A nanobody against a bacterial helix-turn-helix protein

The target, a bacterial HTH cro/C1-type domain-containing protein, has this sequence: MKDILTVITANREARGWTEYQLAERSGLPQSTISSWYRKNMIPTVPSLEKICHAFGITLSQLFAEGESPVSLTESQAELLDRWARLDEKQQAVIFQLLDIM

The starting binder, a nanobody of 119 residues, has this one: EVQLLESGGGLVQPGGSLRLSCAASGRISDFNFLAWFRQAPGKERELVSEISSEGETLYADSVKGRFTISRDNSKNTLYLQMNSLKPEDTAVYYCNARKNYPIGYVQYWGQGTLVTVSS

Modelled complex:
């Protein structure tokens, strides 16, 4: 099982944030955040929602992450951007093309 | 493909001011976060300031009250107004942009612009 505190730490460090800066951005007291690590606590769902808002991700994205957030290449990001502009019919055509390659 | 180009660095006396600009080749409204980092000789790169797509700002303690981050989406430009500069602010300043995806993130860095604060 993923340790949610490890995931939170990895996301914070990927941004270069201190615990204080995470507290500031999330609106949670710094003492609350530090107590999670000191006491090895599972944060409440409302607290996790504030953490996710600070990171600019959804709660489901936080739980789906591995040990650290995935850094995409520029090519991967471009592909995702182009894919998001397609409707379902257009996406199906692309899958058909990939099938014959 | 997104390129970030910093400008506005230079030599300034203690107590002086500089305004850094970062021009982006893409729309800066597309990014979840825009930021300034700096790296002084022999030190690790550190976050100076960050602004979210919603306009929320974050500052390093060492610059609070002296620096102001802002963005102009119509000009695709990120700014850093630096006032009351100190010799400790001497560093190469880097522009950074980050976009989140459901499965990861991408970030872009500028080449940096040198700020030297000395008499």
């Amino acid at each position: 099982m993923k340790d949610i505190l490890t995931v939170i730490t990895a996301n914070r460090e990927a941004r270069g944030w201190t615990e204080y800066q995470l507290a500031e951005r999330s609106g949670l007291p710094q003492s609350t955040i530090s107590s999670w690590y000191r006491k090895n606590m599972i944060p409440t769902v409302p607290s996790l929602e504030k953490i996710c808002h600070a990171f600019g991700i959804t709660l489901s994205q936080l739980f789906a992450e591995g040990e650290s957030p995935v850094s995409l290449t520029e090519s991967q990001a471009e592909l995702l951007d182009r894919w998001a502009r397609l409707d379902e019919k257009q996406q199906a055509v692309i899958f058909q093309l990939l099938d014959i390659m | 493909e997104v390129q970030l180009l910093e400008s506005g660095g230079g030599l300034v006396q203690p107590g002086g001011s500089l305004r850094l600009s970062c021009a982006a080749s893409g729309r800066i409204s597309d990014f979840n976060f825009l930021a300034w980092f700096r790296q002084a000789p022999g030190k690790e790169r550190e976050l100076v300031s960050e602004i979210s797509s919603e306009g929320e700002t974050l500052y390093a303690d060492s610059v609070k009250g002296r620096f102001t981050i802002s963005r102009d989406n119509s000009k695709n430009t990120l700014y850093l107004q630096m006032n009351s500069l100190k010799p400790e602010d001497t560093a190469v300043y880097y522009c950074n942009a980050r976009k989140n995806y459901p499965i990861g993130y991408v970030q872009y860095w500028g080449q940096g612009t040198l700020v030297t604060v000395s008499s």

Residues are numbered sequentially along each chain, not by an antibody scheme. All structures and binding effects described here are computed, not measured.

The site spans helices and loops of the target. The binder's CDR2 faces a patch formed by Trp17, Gln21, Glu24 and Arg25, while CDR1 rests against target Phe55 and Gly56. CDR3 reaches from target Arg15, past the loop at Phe55 to Ile57, to the segment from Pro69 to Asp81. Each variant is compared with its parent, the best design up to that point.

The first variant has lysine in place of the binder's Gln107, and its predicted binding is weaker. This CDR3 glutamine makes no steady contact with the target, and the variant has no reliable bound structure, so the contacts do not explain the loss. Gln107 stays.

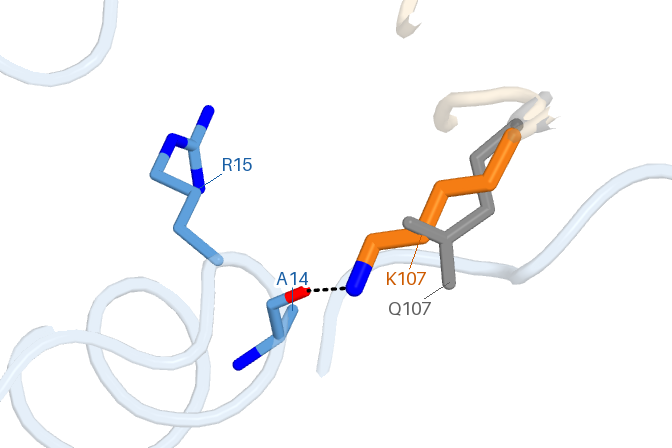
Lysine in place of Gln107 near target Ala14 and Arg15, with the old side chain gray, the new one orange and target residues blue. Dashes in these pictures mark polar contacts in a single prediction; a bond that most other predictions lack is treated as absent in the text.

Serine in place of Glu56, in CDR2, is predicted to be neutral. The glutamate only grazes target Arg25 and His53, and the serine only grazes Arg25. Little appears to be gained or lost, and the parent is kept.

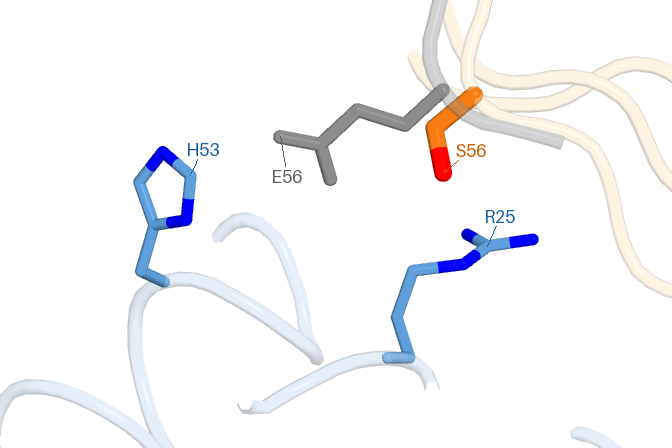
Serine in place of Glu56, with target Arg25 and His53.

With threonine in place of Ile103 and leucine in place of Val106, the binder is far less likely to bind, by the model. In the parent, Ile103 lies against target Leu72 and Leu80, and Val106 against Ala77. Threonine offers the leucines less nonpolar surface, and leucine may be too long for the space beside the alanine. Either could be responsible, and both are dropped.

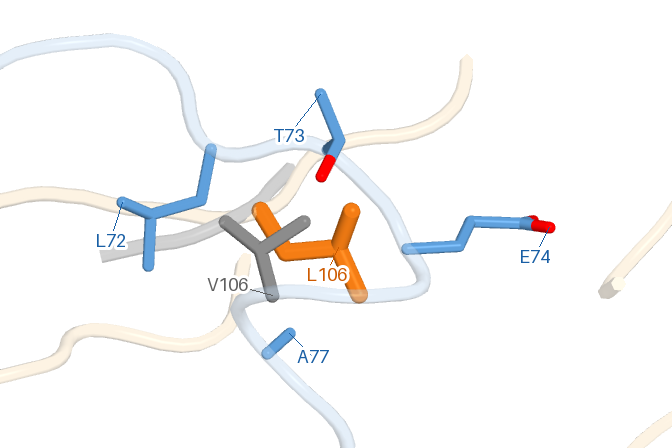
Leucine in place of Val106, with target Leu72, Thr73, Glu74 and Ala77.

Leucine in place of both Arg98 and Asn100 weakens predicted binding. The binder's Arg98 lies against target Arg15, an awkward meeting of positive charges. Asn100 hydrogen-bonds to the backbone of target Phe55 and Gly56 and touches Ile57. The variant finds no settled position, perhaps because losing the amide costs more than removing the charge gains. The parent stands.

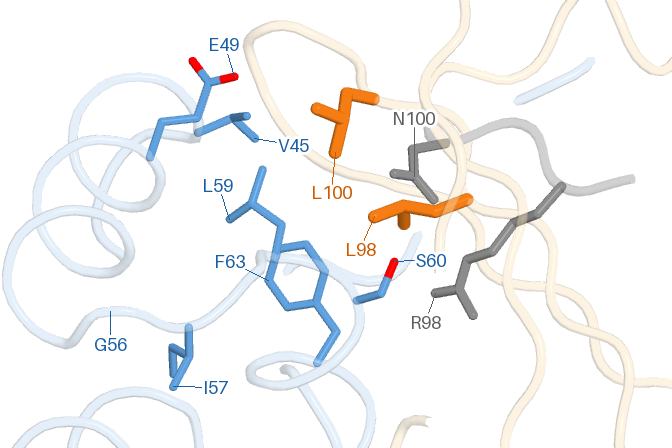
Leucines in place of Asn100 and Arg98, with target residues including Gly56, Ile57, Leu59 and Phe63.

Lysine in place of Arg98, together with leucine in place of Ile103, is predicted to be strongly deleterious. Lysine retains the positive charge near target Arg15, while leucine changes the branching of the side chain that meets target Leu72 and Leu80. Both edits look conservative, yet no dependable complex emerges. Their effects cannot be separated, and neither is kept.

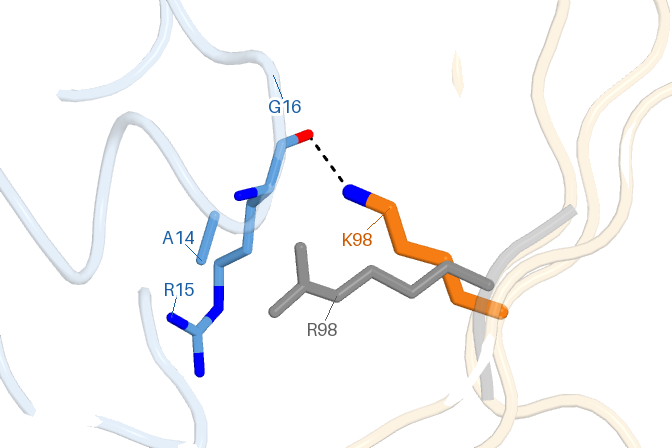
Lysine in place of Arg98, with target Ala14, Arg15 and Gly16.

When tryptophan is put in place of Val106, predicted binding is much weaker. The valine sits against target Ala77, and the model cannot place the variant with confidence. Since this edit stands alone, it suggests that the space is too tight for a large ring. Valine remains.

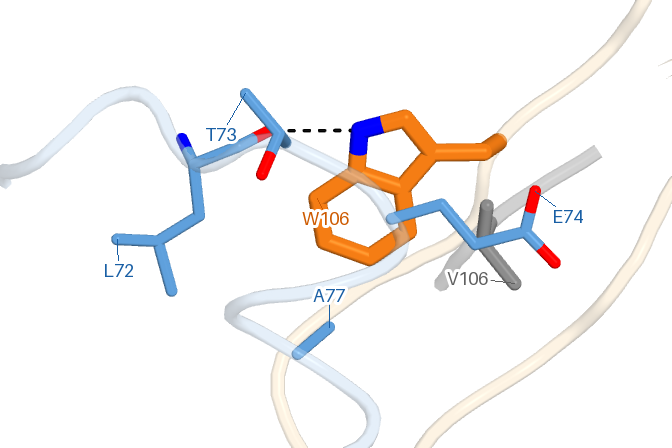
Tryptophan in place of Val106, with target Leu72, Thr73, Glu74 and Ala77.

A variant with histidine in place of Phe33 and methionine in place of Asn100 is much less likely to bind, by the model. Phe33, in CDR1, covers target Phe55 and Gly56, and histidine is a smaller, more polar substitute. Methionine cannot reproduce the asparagine's hydrogen bonds to that same stretch. Both edits may disturb one patch, and the pair is discarded.

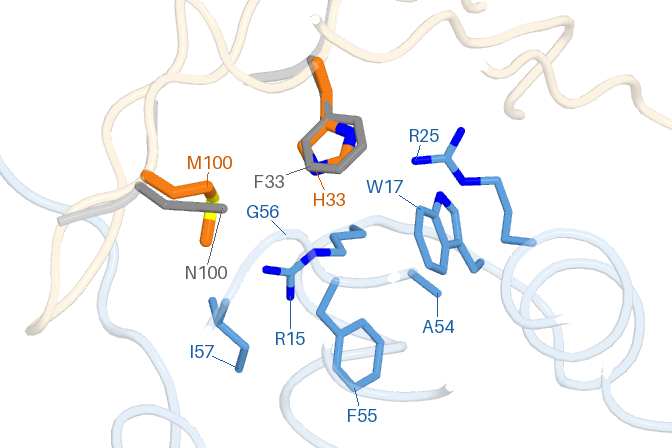
Histidine in place of Phe33 and methionine in place of Asn100, with target residues including Phe55, Gly56 and Ile57.

Phenylalanine in place of Asn100, on its own, is predicted to be strongly deleterious. The ring adds bulk and has no way to hydrogen-bond to the backbone of target Phe55 and Gly56. Together with the leucine and methionine variants, this suggests that the position needs a compact polar group. Asn100 is retained.

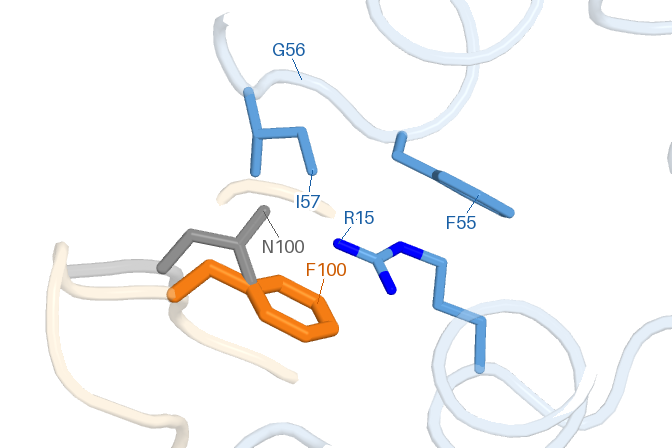
Phenylalanine in place of Asn100, with target Arg15, Phe55, Gly56 and Ile57.

Methionine in place of Arg98, with aspartate in place of Pro102, makes predicted binding stronger. Methionine still lies against target Arg15, but without the like charge. Aspartate forms a hydrogen bond to target Gln61, which the proline scarcely reached. Elsewhere, the binder's Tyr105 now touches target Ala14 and its Gln107 bonds to that residue's backbone, while its Glu54 loses a hydrogen bond to target His53. Charge relief and the new bonds are plausible causes, though neither edit can be credited alone. This variant becomes the parent.

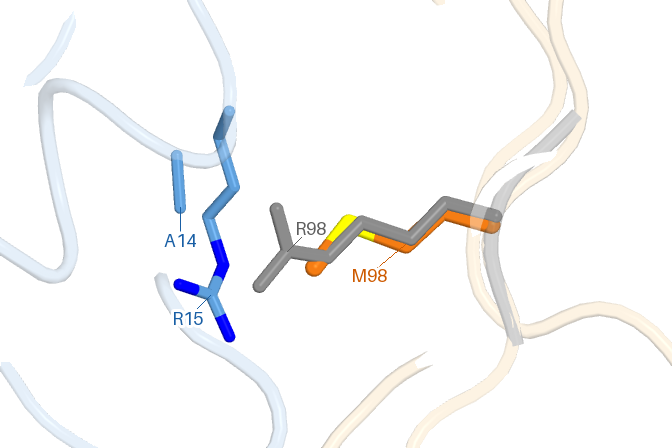
Methionine in place of Arg98, with target Ala14 and Arg15.

With phenylalanine in place of Tyr101, the design is far less likely to bind, by the model. The tyrosine nestles among target Leu72, Ala77, Leu80 and Asp81, and hydrogen-bonds to Asp81 and the backbone of Ala77. The edit removes only the hydroxyl, yet the binding mode becomes uncertain. That group probably anchors the ring, and tyrosine stays.

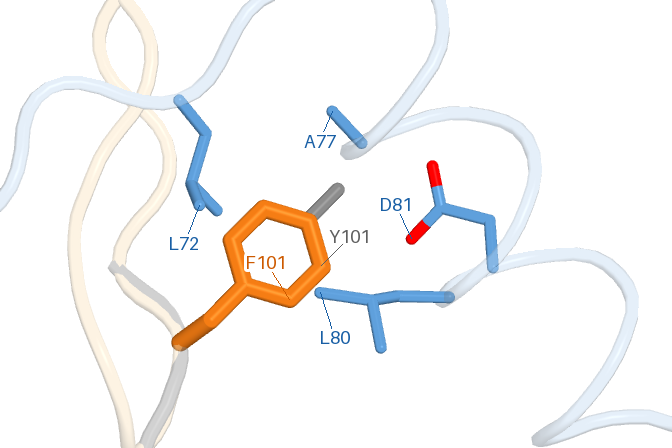
Phenylalanine in place of Tyr101, laid onto the parent's pose, with target Leu72, Ala77, Leu80 and Asp81.

Asparagine in place of Asp102 and isoleucine in place of Tyr105 together give much weaker predicted binding. Tyr105 spreads over target Ala14, Pro69, Val70 and Ser71, and its backbone pairs with that of Val70 and Leu72. Isoleucine probably cannot cover the same surface. Asparagine could in principle still bond to target Gln61, but its share in the loss is unknown. Neither edit is carried forward.

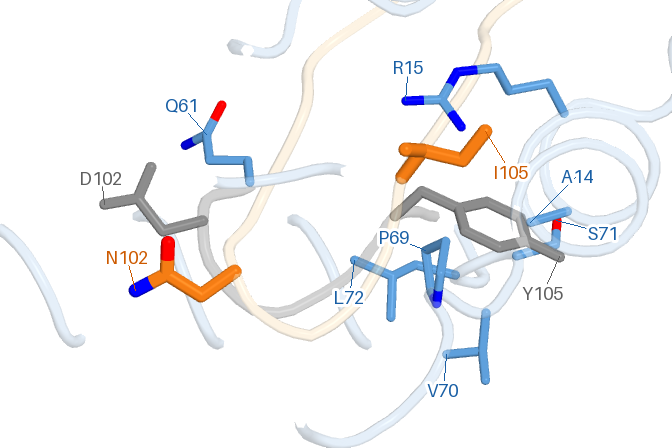
Isoleucine in place of Tyr105 and asparagine in place of Asp102, with target residues including Ala14, Gln61 and Pro69 to Leu72.

Serine in place of Thr57, paired with arginine in place of Ile103, is predicted to be highly deleterious. The binder's Thr57 merely brushes target Arg25, whereas arginine at 103 would bring a charge against target Leu72 and Leu80. The latter is the likelier cause, although Ile103 has never been changed alone. The parent is unchanged.

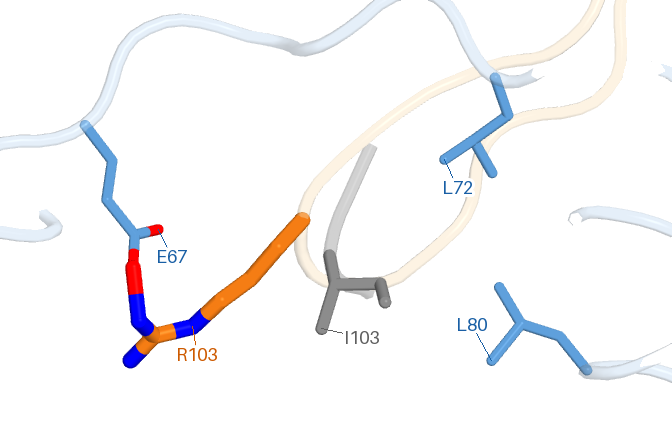
Arginine in place of Ile103, with target Glu67, Leu72 and Leu80.

Asparagine in place of Ser52, in CDR2, is predicted to be beneficial. Both side chains make only glancing contact with target Arg25, so the local contacts do not account for the gain. The binder's Asn100 acquires a hydrogen bond to target Arg15, which may reflect a small shift in how the binder sits. Asn52 is carried forward in the new parent.

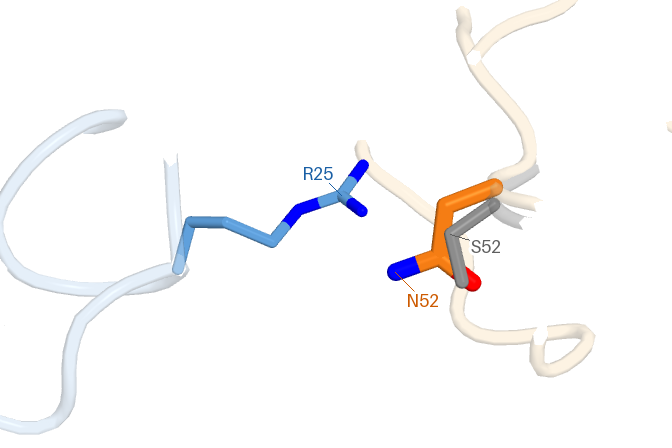
Asparagine in place of Ser52, with target Arg25.

In this parent, lysine in place of Gln107 leaves predicted binding about the same. Lysine keeps the hydrogen bond to the backbone of target Ala14. The binder's Phe33 also gains contact with target Arg15, and its Glu56 a salt bridge with Arg25, to no net advantage. An edit that was unfavorable in the starting design is thus tolerated here, but glutamine is kept.

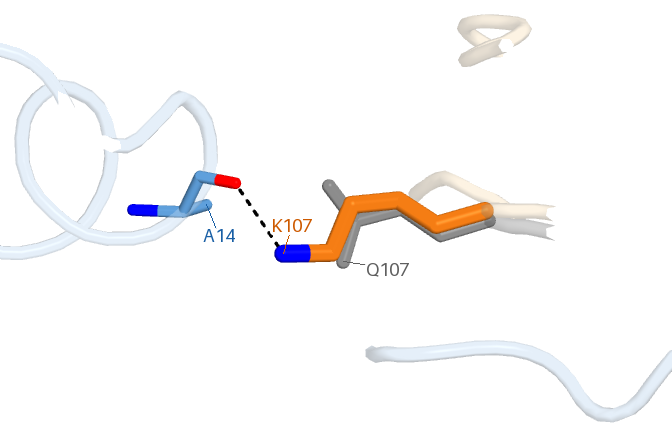
Lysine in place of Gln107, with target Ala14.

Serine in place of Glu56, now with asparagine in place of Tyr59, makes the design more likely to bind, by the model. Ser56 hydrogen-bonds to target Arg25 through both side chain and backbone, where the glutamate had only fleeting contact. Position 59 remains at the fringe of target Gln21. Serine alone was neutral earlier, so the gain may depend on Asn59 or on the edits adopted since. Both edits pass into the new parent.

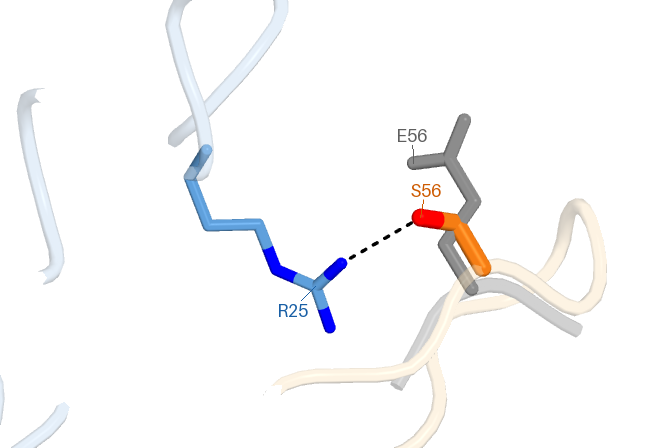
Serine in place of Glu56, with target Arg25.

Predicted binding is far weaker with threonine in place of Glu50 and tyrosine in place of Thr57. Glu50 lies against target Trp17, hydrogen-bonds to it and forms a salt bridge with Arg25. The short, neutral threonine hardly reaches Trp17, and Tyr57 stays as marginal to Arg25 as Thr57 was. The binder's Asn52 also loses its packing against Arg25, and Leu58 its packing against Trp17 and Glu24. Losing the glutamate is the likelier cause of this loosening, though it is not isolated. Both edits are rejected.

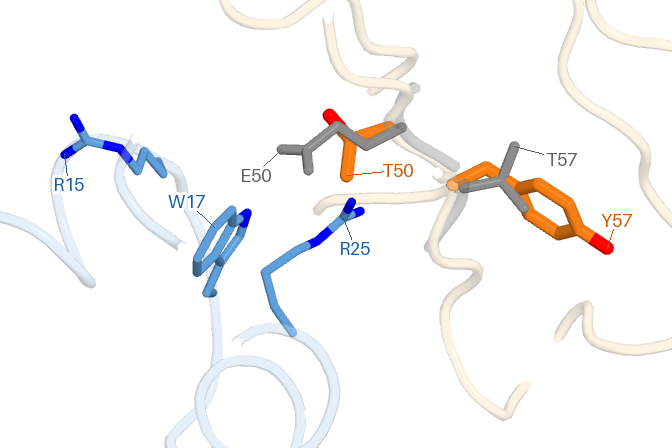
Threonine in place of Glu50 and tyrosine in place of Thr57, with target Arg15, Trp17 and Arg25.

Asparagine in place of Leu58 is predicted to be strongly deleterious. The leucine fits against target Trp17, Gln21, Glu24 and Arg25, and without it no reliable complex is found. This patch looks polar, but the indole and the carbon stems of its neighbors apparently call for a hydrophobic partner. Leucine stays.

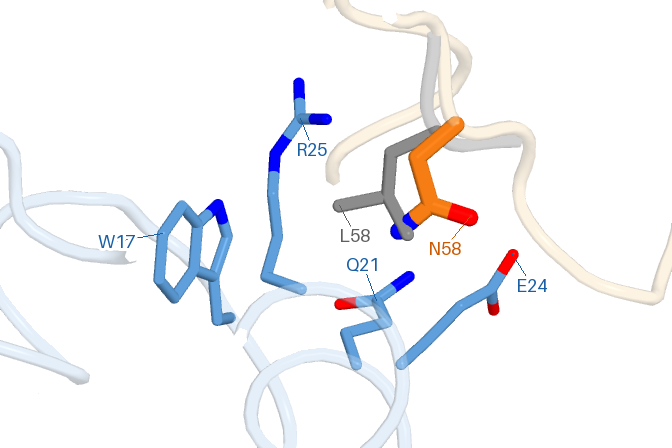
Asparagine in place of Leu58, laid onto the parent's pose, with target Trp17, Gln21, Glu24 and Arg25.

The best design overall carries Asn52, Ser56, Asn59, Met98 and Asp102. Its predicted binding is much stronger than that of the starting design, and its interface is modelled with confidence. Its sequence is: EVQLLESGGGLVQPGGSLRLSCAASGRISDFNFLAWFRQAPGKERELVSEINSEGSTLNADSVKGRFTISRDNSKNTLYLQMNSLKPEDTAVYYCNAMKNYDIGYVQYWGQGTLVTVSS

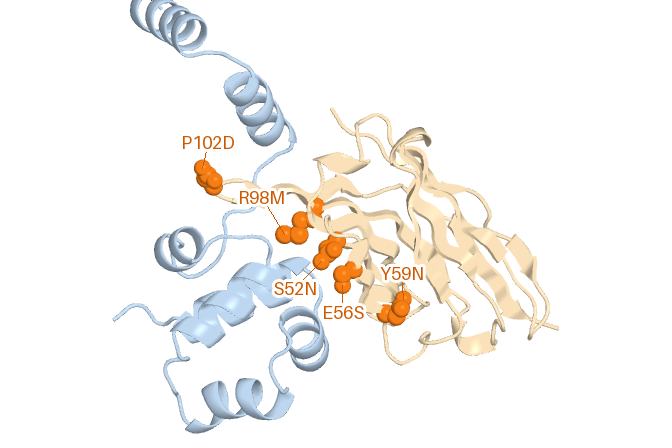
The final complex, with the target pale blue, the binder pale orange and side chains that differ from the start as orange spheres.

Against this target, the predictions favor a CDR3 that combines close nonpolar fit with well-placed hydrogen bonds. Single edits support a tyrosine at 101, with its hydroxyl toward target Asp81, a compact amide at 100 for the target backbone, and a small hydrophobe at 106. Paired edits suggest keeping Ile103 against the target's leucines and Tyr105 along its Pro69 loop, with uncharged methionine at 98 beside target Arg15 and aspartate at 102 for target Gln61.

In CDR2, the predictions favor leucine at 58 and, less certainly, glutamate at 50 against target Trp17 and Arg25, with Asn52 and Ser56 nearby and Phe33 of CDR1 alongside. They argue against nonpolar residues at 100, bulk at 106, polarity at 58 and probably 103, and probably a positive charge at 98. At the margins, such as binder positions 56 and 107, the predicted effect of an edit depends on the rest of the design.